Substitutions in a nanobody against a DUF4258 domain-containing protein

The target is a DUF4258 domain-containing protein from the DPANN group.

Target sequence: MYDLESCELQASKHFRNKYMKKWNWDYKDLRDALREANVEKVGKNKFEAFLKGKEGSKKVIFVFYPEFETIFAISGAEGD

Starting nanobody, numbered sequentially rather than by an antibody scheme: EVQLVESGGGLVQAGGSLRLFCAASGFTNSIIPMAWLRQAPGKRREWVAYIRGDGRTYYADSVRDRFTISRDNAKNTVSLQMNSLKPEDTAIYFCAALSRSSRYVYTVEDLSGHWGQGTQVTVSS

The predicted pose of the binder on its target:
């Protein structure tokens, strides 16, 4: 549905402050993570990206805006 | 804090041109997406033009090829050049900054967490 490399990445205040800060991610890290993730569509233009890492799993919840080729990360989660 | 002030509205004859300006202050070190929206009496607010942080631009079908959004990073302003104006373009025009949206965002209108008081554009025949 979307071409990740042509998309601009944006993040909500919640995602930046709670997850990106904790994970020490900048937007390059977010793009790399979305490139490697298993991505599942969970609604109209809403997606969950699942990442498996050495320190446990991470999830990024994002919305895709096809009109502006923009991915907007809105929340996340962690697992073991 | 981010402050947005629109200016440049006025009365113009159909077929005429007008340029709107949005003065933005309070940004720290990021170039954020900006949009122009408009609201005609009795109608929903609708997006008109959008400029991504990387400078790519997008337009609603109703204004494509007539309106141009641009950014002047040196002056920290965003402008909307409106050509070939029609009475249907009559509205209050708002400038919005999209990176200051609330926790959850689903449309561009939901992304615009801040906008000014607007500037009136009236196009007469």
């Amino acid at each position: 549905m979307y071409d990740l490399e042509s998309c601009e990445l944006q993040a909500s205040k919640h995602f930046r402050n709670k997850y990106m800060k904790k994970w020490n991610w900048d937007y390059k890290d977010l793009r790399d993570a979305l490139r490697e993730a298993n991505v599942e569509k969970v609604g109209k233009n809403k997606f969950e990206a699942f990442l498996k890492g050495k320190e446990g799993s991470k999830k990024v919840i994002f919305v895709f805006y096809p009109e502006f080729e923009t991915i907007f990360a809105i929340s996340g989660a962690e697992g073991d | 804090e981010v402050q947005l002030v629109e200016s440049g509205g006025g009365l113009v004859q159909a077929g005429g041109s007008l340029r709107l300006f949005c003065a933005a202050s309070g940004f720290t070190n990021s170039i954020i997406p900006m949009a122009w929206l408009r609201q005609a009496p009795g109608k929903r607010r609708e997006w008109v033009a959008y400029i991504r942080g990387d400078g790519r631009t997008y337009y609603a079908d109703s204004v494509r090829d007539r309106f141009t959004i641009s950014r002047d990073n040196a002056k920290n302003t965003v402008s909307l050049q409106m050509n070939s104006l029609k009475p249907e373009d009559t509205a209050i025009y708002f400038c919005a900054a999209l990176s200051r949206s609330s926790r959850y965002v689903y449309t561009v209108e939901d992304l615009s967490g801040h906008w000014g008081q607007g500037t009136q554009v009236t196009v007469s025949s």

All structures and effects described here come from comparing computer predictions of the complex, and none is measured.

The first variant, P33V+Y58G, is expected to weaken the complex. It replaces a rigid proline in the nanobody's CDR1 loop and removes an aromatic side chain from CDR2. Neither design can be placed reliably on the target, so contacts cannot explain the difference. The starting nanobody remains the reference, the best design so far.

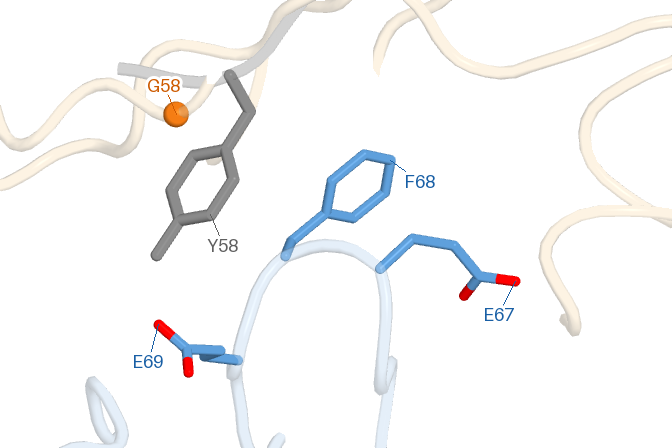
Y58G near target E67, F68 and E69, with the old side chain in gray, the new one in orange and target residues in blue. These views use one predicted model apiece and draw its polar contacts as dashes; only those that persist from model to model count as bonds in the text.

In simulations of the complex, the R56K+S101E variant is predicted to bind more favorably than the reference. The nanobody now takes a defined position, with K56 in CDR2 forming a salt bridge to target E69, and E101 in CDR3 another to target K13. Pairing opposite charges plausibly anchors the loops, though neither substitution can be credited alone. This variant becomes the reference.

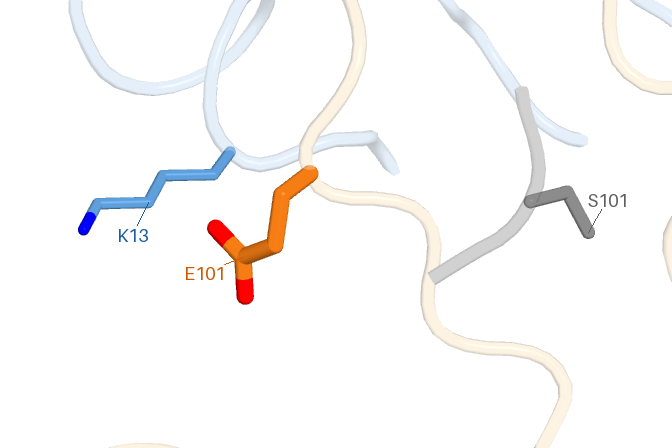
S101E beside target K13, with the earlier binder superimposed on the new pose.

Carrying Y58A+T107Y, the nanobody is expected to be a weaker binder. In the reference, its Y58 lies against target F68 and E69 and hydrogen-bonds to E69 and the F68 backbone, while T107 in CDR3 only grazes target Y65. The variant has no dependable placement. Losing the ring at 58, adding bulk at 107, or both could be responsible, and neither change is kept.

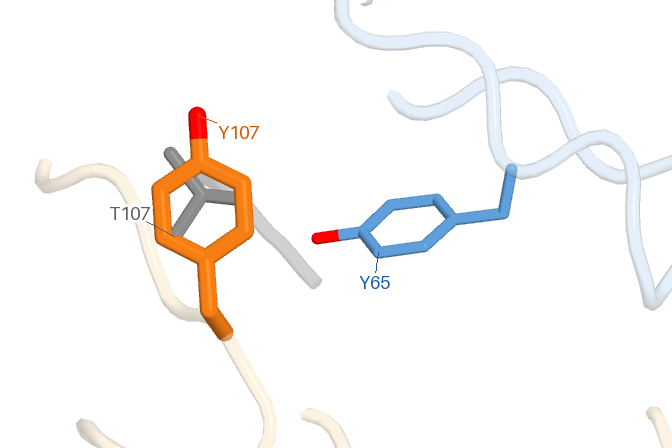
T107Y beside target Y65, with the variant superimposed on the earlier pose.

For V105Y, the prediction is a neutral change. This CDR3 valine rests against target K46, whereas the tyrosine just brushes target V63. Elsewhere, binder V108 gains contact with target E67, which may offset the loss. The reference keeps valine.

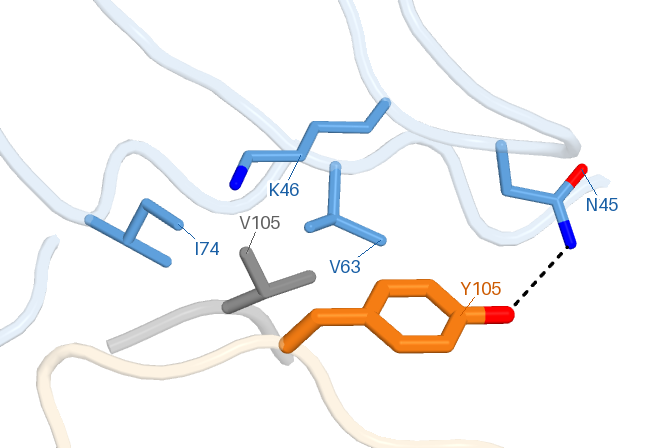
V105Y among target N45, K46, V63 and I74.

Introducing Y50F+L98G lowers the predicted affinity. In the reference, Y50 in CDR2 leans on target F68, and L98 in CDR3 on target Y65 and F72. The variant's position is uncertain. Glycine cannot cover aromatic rings as leucine does, which is a plausible cause, but the hydroxyl removed at 50 may also matter. The pair is dropped.

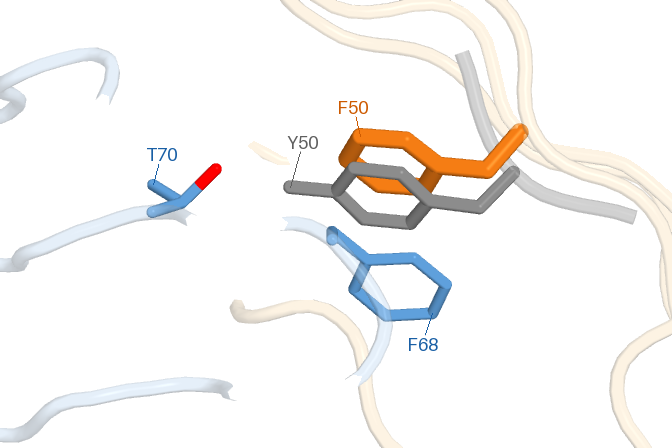
Y50F near target F68 and T70.

R100I is expected to strengthen the complex. The CDR3 arginine makes only glancing contact with target S12, K13 and F72, while isoleucine settles against S12 and F72. A compact hydrophobic side chain probably suits the phenylalanine ring, and it avoids placing a positive charge near the lysine. Binder P33 also gains contact with target F72, and binder Y50 a hydrogen bond to target T70. R100I joins the reference.

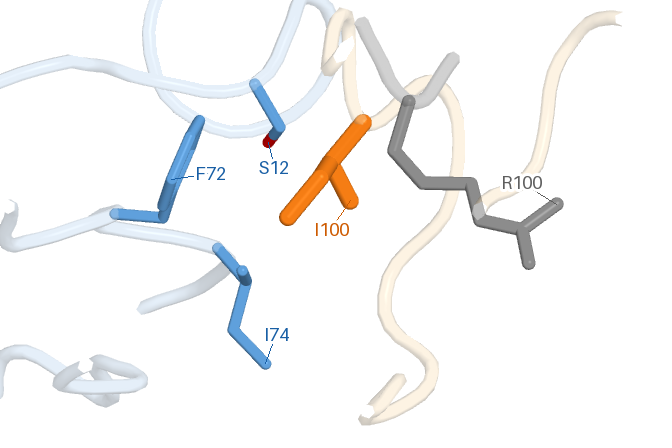
R100I with target S12, F72 and I74.

When modelled with the target, the R52V variant binds far less favorably than the reference. R52 in CDR2 hydrogen-bonds to the backbone of target S6 and E69, lies along target E8 and forms a salt bridge with E69. Valine has neither the reach nor the polar groups for this, which may be why the variant lacks a well-defined position. Arginine stays.

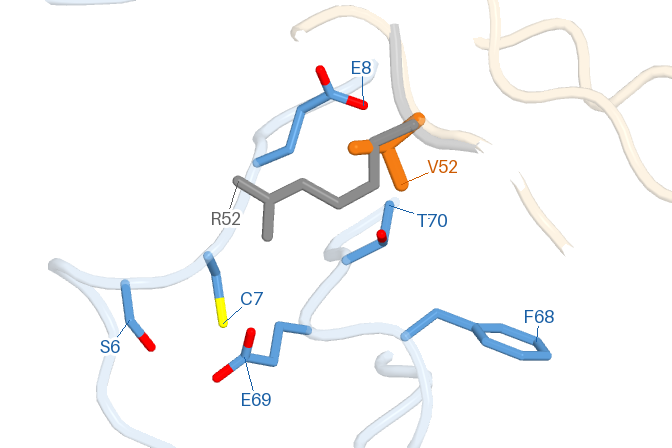
R52V near target S6, E8 and E69, with the variant superimposed on the earlier pose.

With P33Q+S102T, the nanobody is predicted to be a much weaker binder. Its P33 sits against target Q10 and F72 in the reference, and S102 in CDR3 skims target I74. The variant cannot be placed with confidence. Proline's compact, rigid shape may matter, but its effect is not separated from that of the added methyl group at 102. Neither substitution is carried forward.

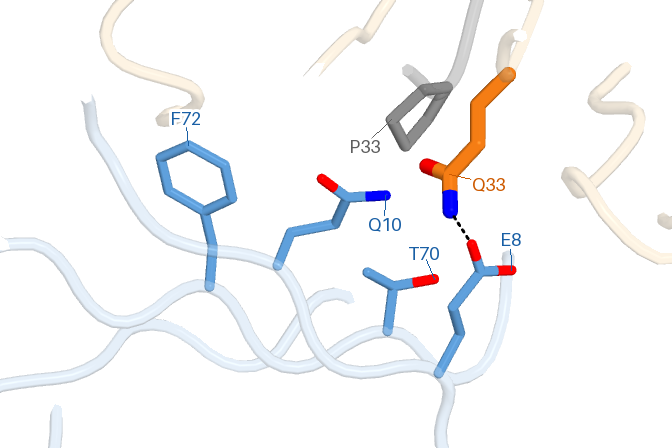
P33Q among target E8, Q10, T70 and F72.

The computed result for S112F is a large improvement. Yet neither serine nor phenylalanine at this CDR3 position holds a lasting contact with the target. Instead the interface shifts: binder W47 and Y58 gain packing against target E67, and binder L98 against target Q10. Meanwhile binder P33 leaves target F72, and the hydrogen bonds from binder Y50 to target T70 and from binder Y58 to the target F68 backbone disappear. Phenylalanine may support a favorable loop shape, though the contacts do not establish this. The variant becomes the reference.

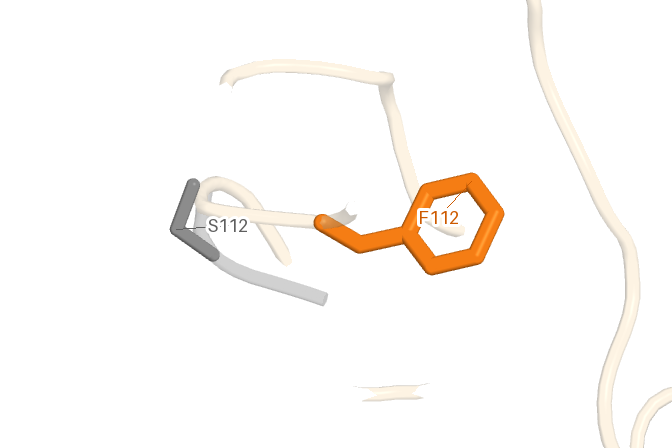
S112F, with the earlier binder superimposed on the new pose and no target residue near enough to draw.

Introducing L98W+R103Q reduces the modelled affinity. Tryptophan keeps the leucine's contacts with target Q10 and F72 and extends to A11 and S12. At 103, also in CDR3, contact with target H14 gives way to a hydrogen bond from the binder backbone to target K46. Binder Y50 and the T107 backbone gain hydrogen bonds to target T70 and Y65, respectively, but binder I100 loses target F72. The large ring may displace its neighbor, so added contacts need not mean a better fit. The reference is unchanged.

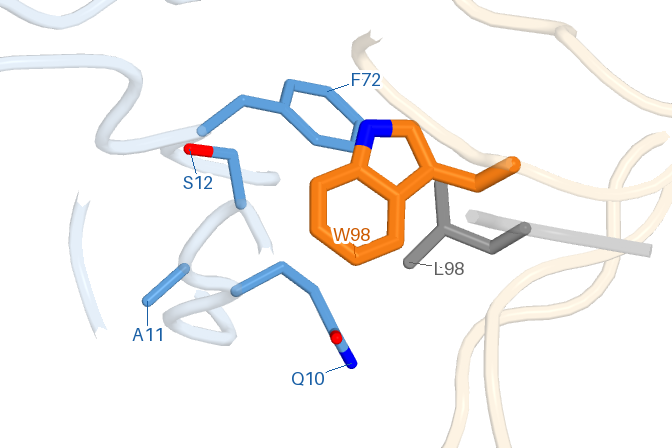
L98W with target Q10, A11, S12 and F72.

G53N is expected to leave the complex about as stable as before. Both residues hydrogen-bond to target E8 through their backbone, and asparagine adds some packing against it. The useful interaction at this CDR2 position seems to belong to the main chain. Glycine is retained.

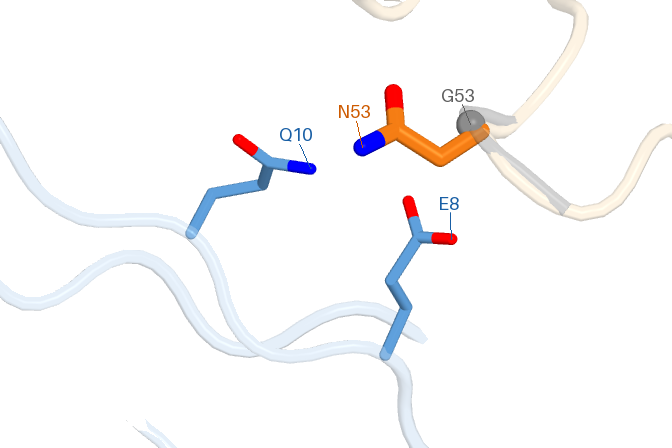
G53N beside target E8 and Q10.

In simulations, the R52D variant is predicted to bind much less favorably than the reference. Aspartate still touches target E8, but brings a negative charge close to it and lacks arginine's hydrogen bonds to the target S6 and E69 backbone. Binder G53 and D54 lose their backbone hydrogen bonds to E8, while binder Y58 trades contact with target E67 for a hydrogen bond to the target F68 backbone. Repulsion probably compounds the loss of arginine, and the substitution is not kept.

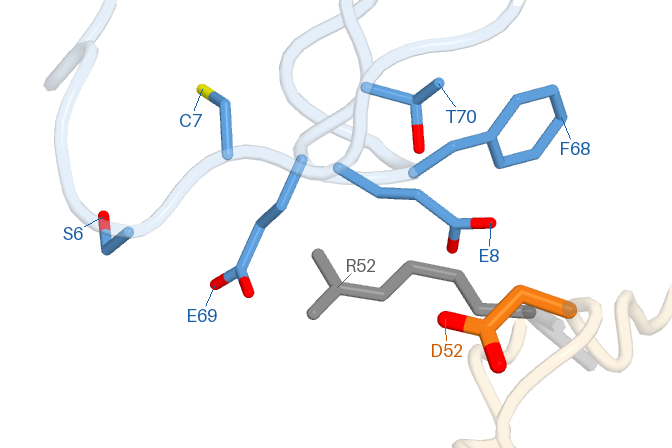
R52D near target S6, E8 and E69.

Carrying L111A, the nanobody is predicted to bind far more weakly. This CDR3 leucine spans an aromatic patch formed by target Y65, F68 and F72, whereas alanine reaches only Y65. The short side chain likely leaves hydrophobic surface poorly covered. Leucine stays.

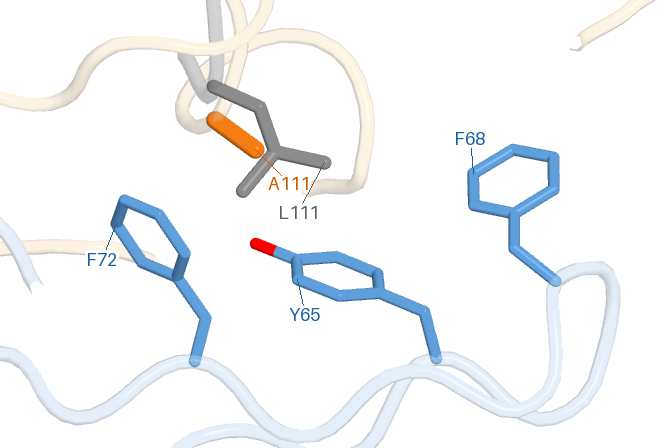
L111A facing target Y65, F68 and F72.

For I100W, the prediction is a large setback. Tryptophan preserves the packing against target S12 and F72 and the main-chain hydrogen bond with target K13, and it also reaches target A11. The contacts therefore do not explain the loss. Since isoleucine outranks both arginine and tryptophan, this site may prefer a hydrophobic residue of moderate size. The reference keeps I100.

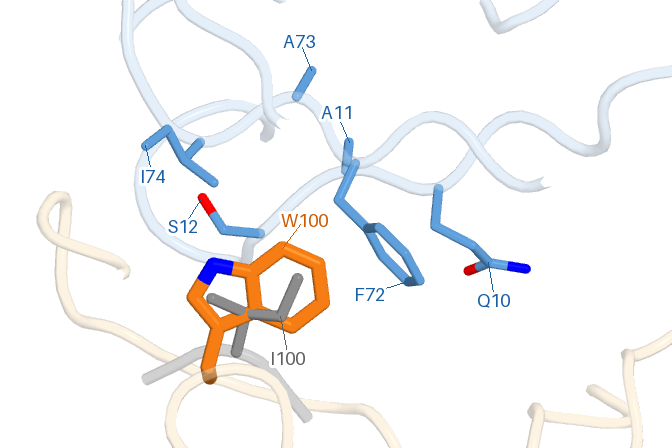
I100W among target A11, S12, F72 and I74.

Introducing R52A sharply lowers the predicted affinity. Alanine scarcely reaches target E8 and cannot replace the hydrogen bonds to the target S6 and E69 backbone. Because it adds neither bulk nor negative charge, the result suggests that losing arginine's interactions is costly in itself. The variant is set aside.

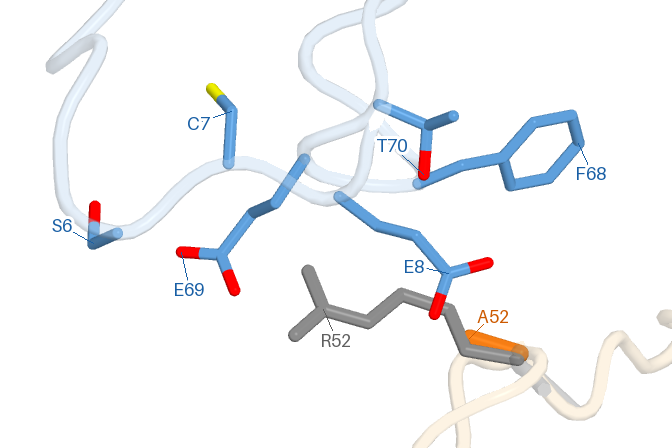
R52A near target S6, E8 and E69.

R52Y is expected to weaken the complex greatly. The variant has no trustworthy placement, and tyrosine, although large and able to form hydrogen bonds, apparently cannot reproduce arginine's hold on the target S6 and E69 backbone. Together with valine, aspartate and alanine, it points to a need for a long, positively charged hydrogen-bond donor at this acidic site. R52 remains.

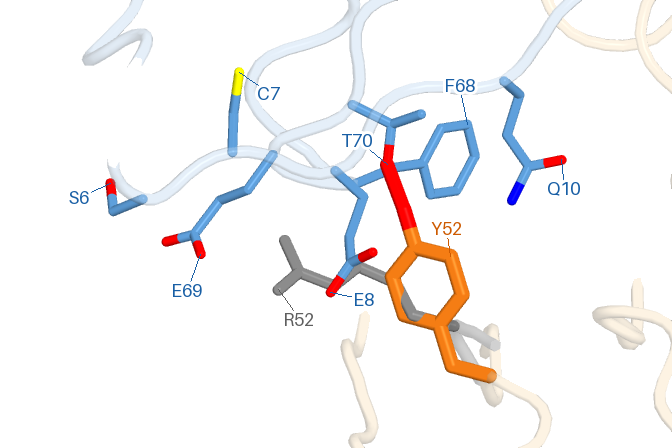
R52Y near target S6, E8, Q10 and E69.

In the modelled complex, the Y58L variant binds about as favorably as the reference. Leucine still rests on target F68 and E69, but gives up contact with target E67 and the hydrogen bond to E69. Binder R52 regains a salt bridge with E69, which may compensate. Packing at 58 thus seems not to require a ring, though the reference keeps tyrosine.

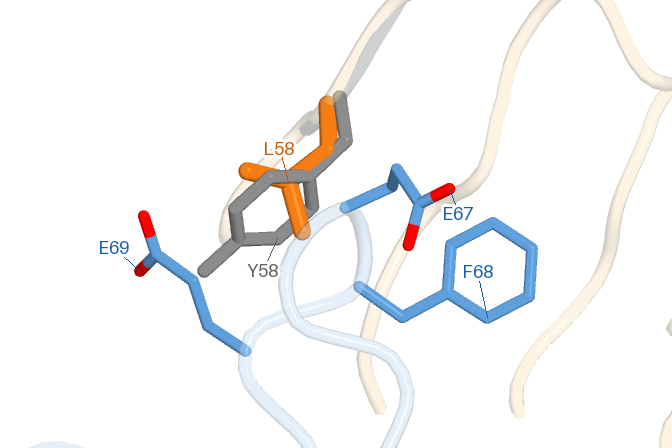
Y58L with target E67, F68 and E69.

With R103K, the nanobody is predicted to bind much as the reference does. Lysine lies against target H14 just as arginine does, so either long, positive side chain appears to serve. The substitution is not carried forward.

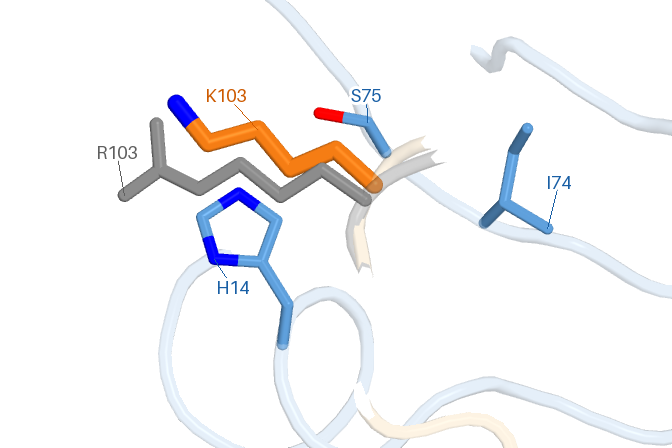
R103K near target H14, I74 and S75.

The computed result for E101R+L111I is a setback. Binder E101 packs against target K13 and forms a salt bridge with it, whereas arginine, which shares the lysine's charge, makes no stable contact. Isoleucine at 111 keeps target F68 and F72 but loses Y65. Either loss could contribute, and the reference stands.

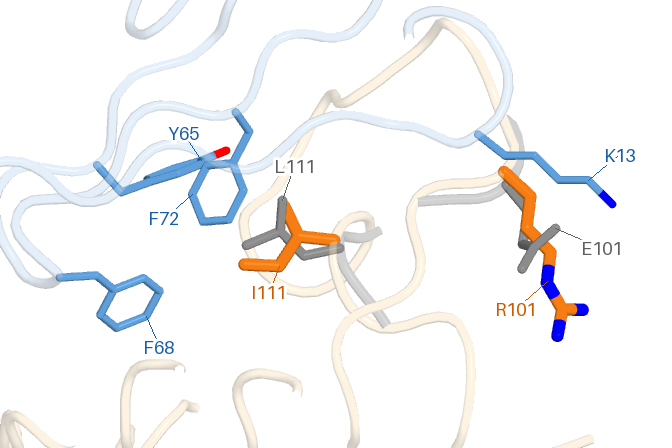
L111I and E101R with target K13, Y65, F68 and F72.

The best design overall carries R56K+R100I+S101E+S112F. It ranks far above the starting nanobody, and its interface is predicted with confidence.

Final sequence: EVQLVESGGGLVQAGGSLRLFCAASGFTNSIIPMAWLRQAPGKRREWVAYIRGDGKTYYADSVRDRFTISRDNAKNTVSLQMNSLKPEDTAIYFCAALSIESRYVYTVEDLFGHWGQGTQVTVSS

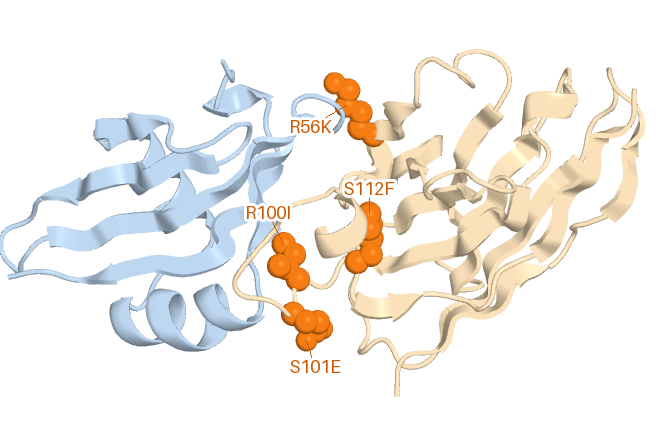
The whole final complex, with the target in pale blue, the binder in pale orange and side chains that differ from the start as orange spheres.

Against this target, the predictions favor a binder that meets the acidic region with hydrogen bonds and positive charge. Arginine at binder position 52 is the clearest case, bonding to the backbone of target S6 and E69 while the main chain of binder residues 53 and 54 engages target E8. Charge pairing of binder K56 with target E69 and binder E101 with target K13 is also favored, although these arrive together. Over the target's aromatic patch of Y65, F68 and F72, the preference is for medium-sized aliphatic side chains, especially binder L111 and I100, accompanied by L98, V105 and V108. Phenylalanine at binder position 112 is strongly favored over serine, apparently through an indirect effect.

The predictions tolerate asparagine at binder position 53, leucine at 58, lysine at 103 and, in an earlier reference, tyrosine at 105. They argue most strongly against replacing binder R52, shrinking L111 to alanine or enlarging I100 to tryptophan. On the less direct evidence of paired substitutions, they also caution against replacing binder P33, stripping the side chain from 58, making 98 very small or very large, and placing a positive charge at 101, opposite target K13.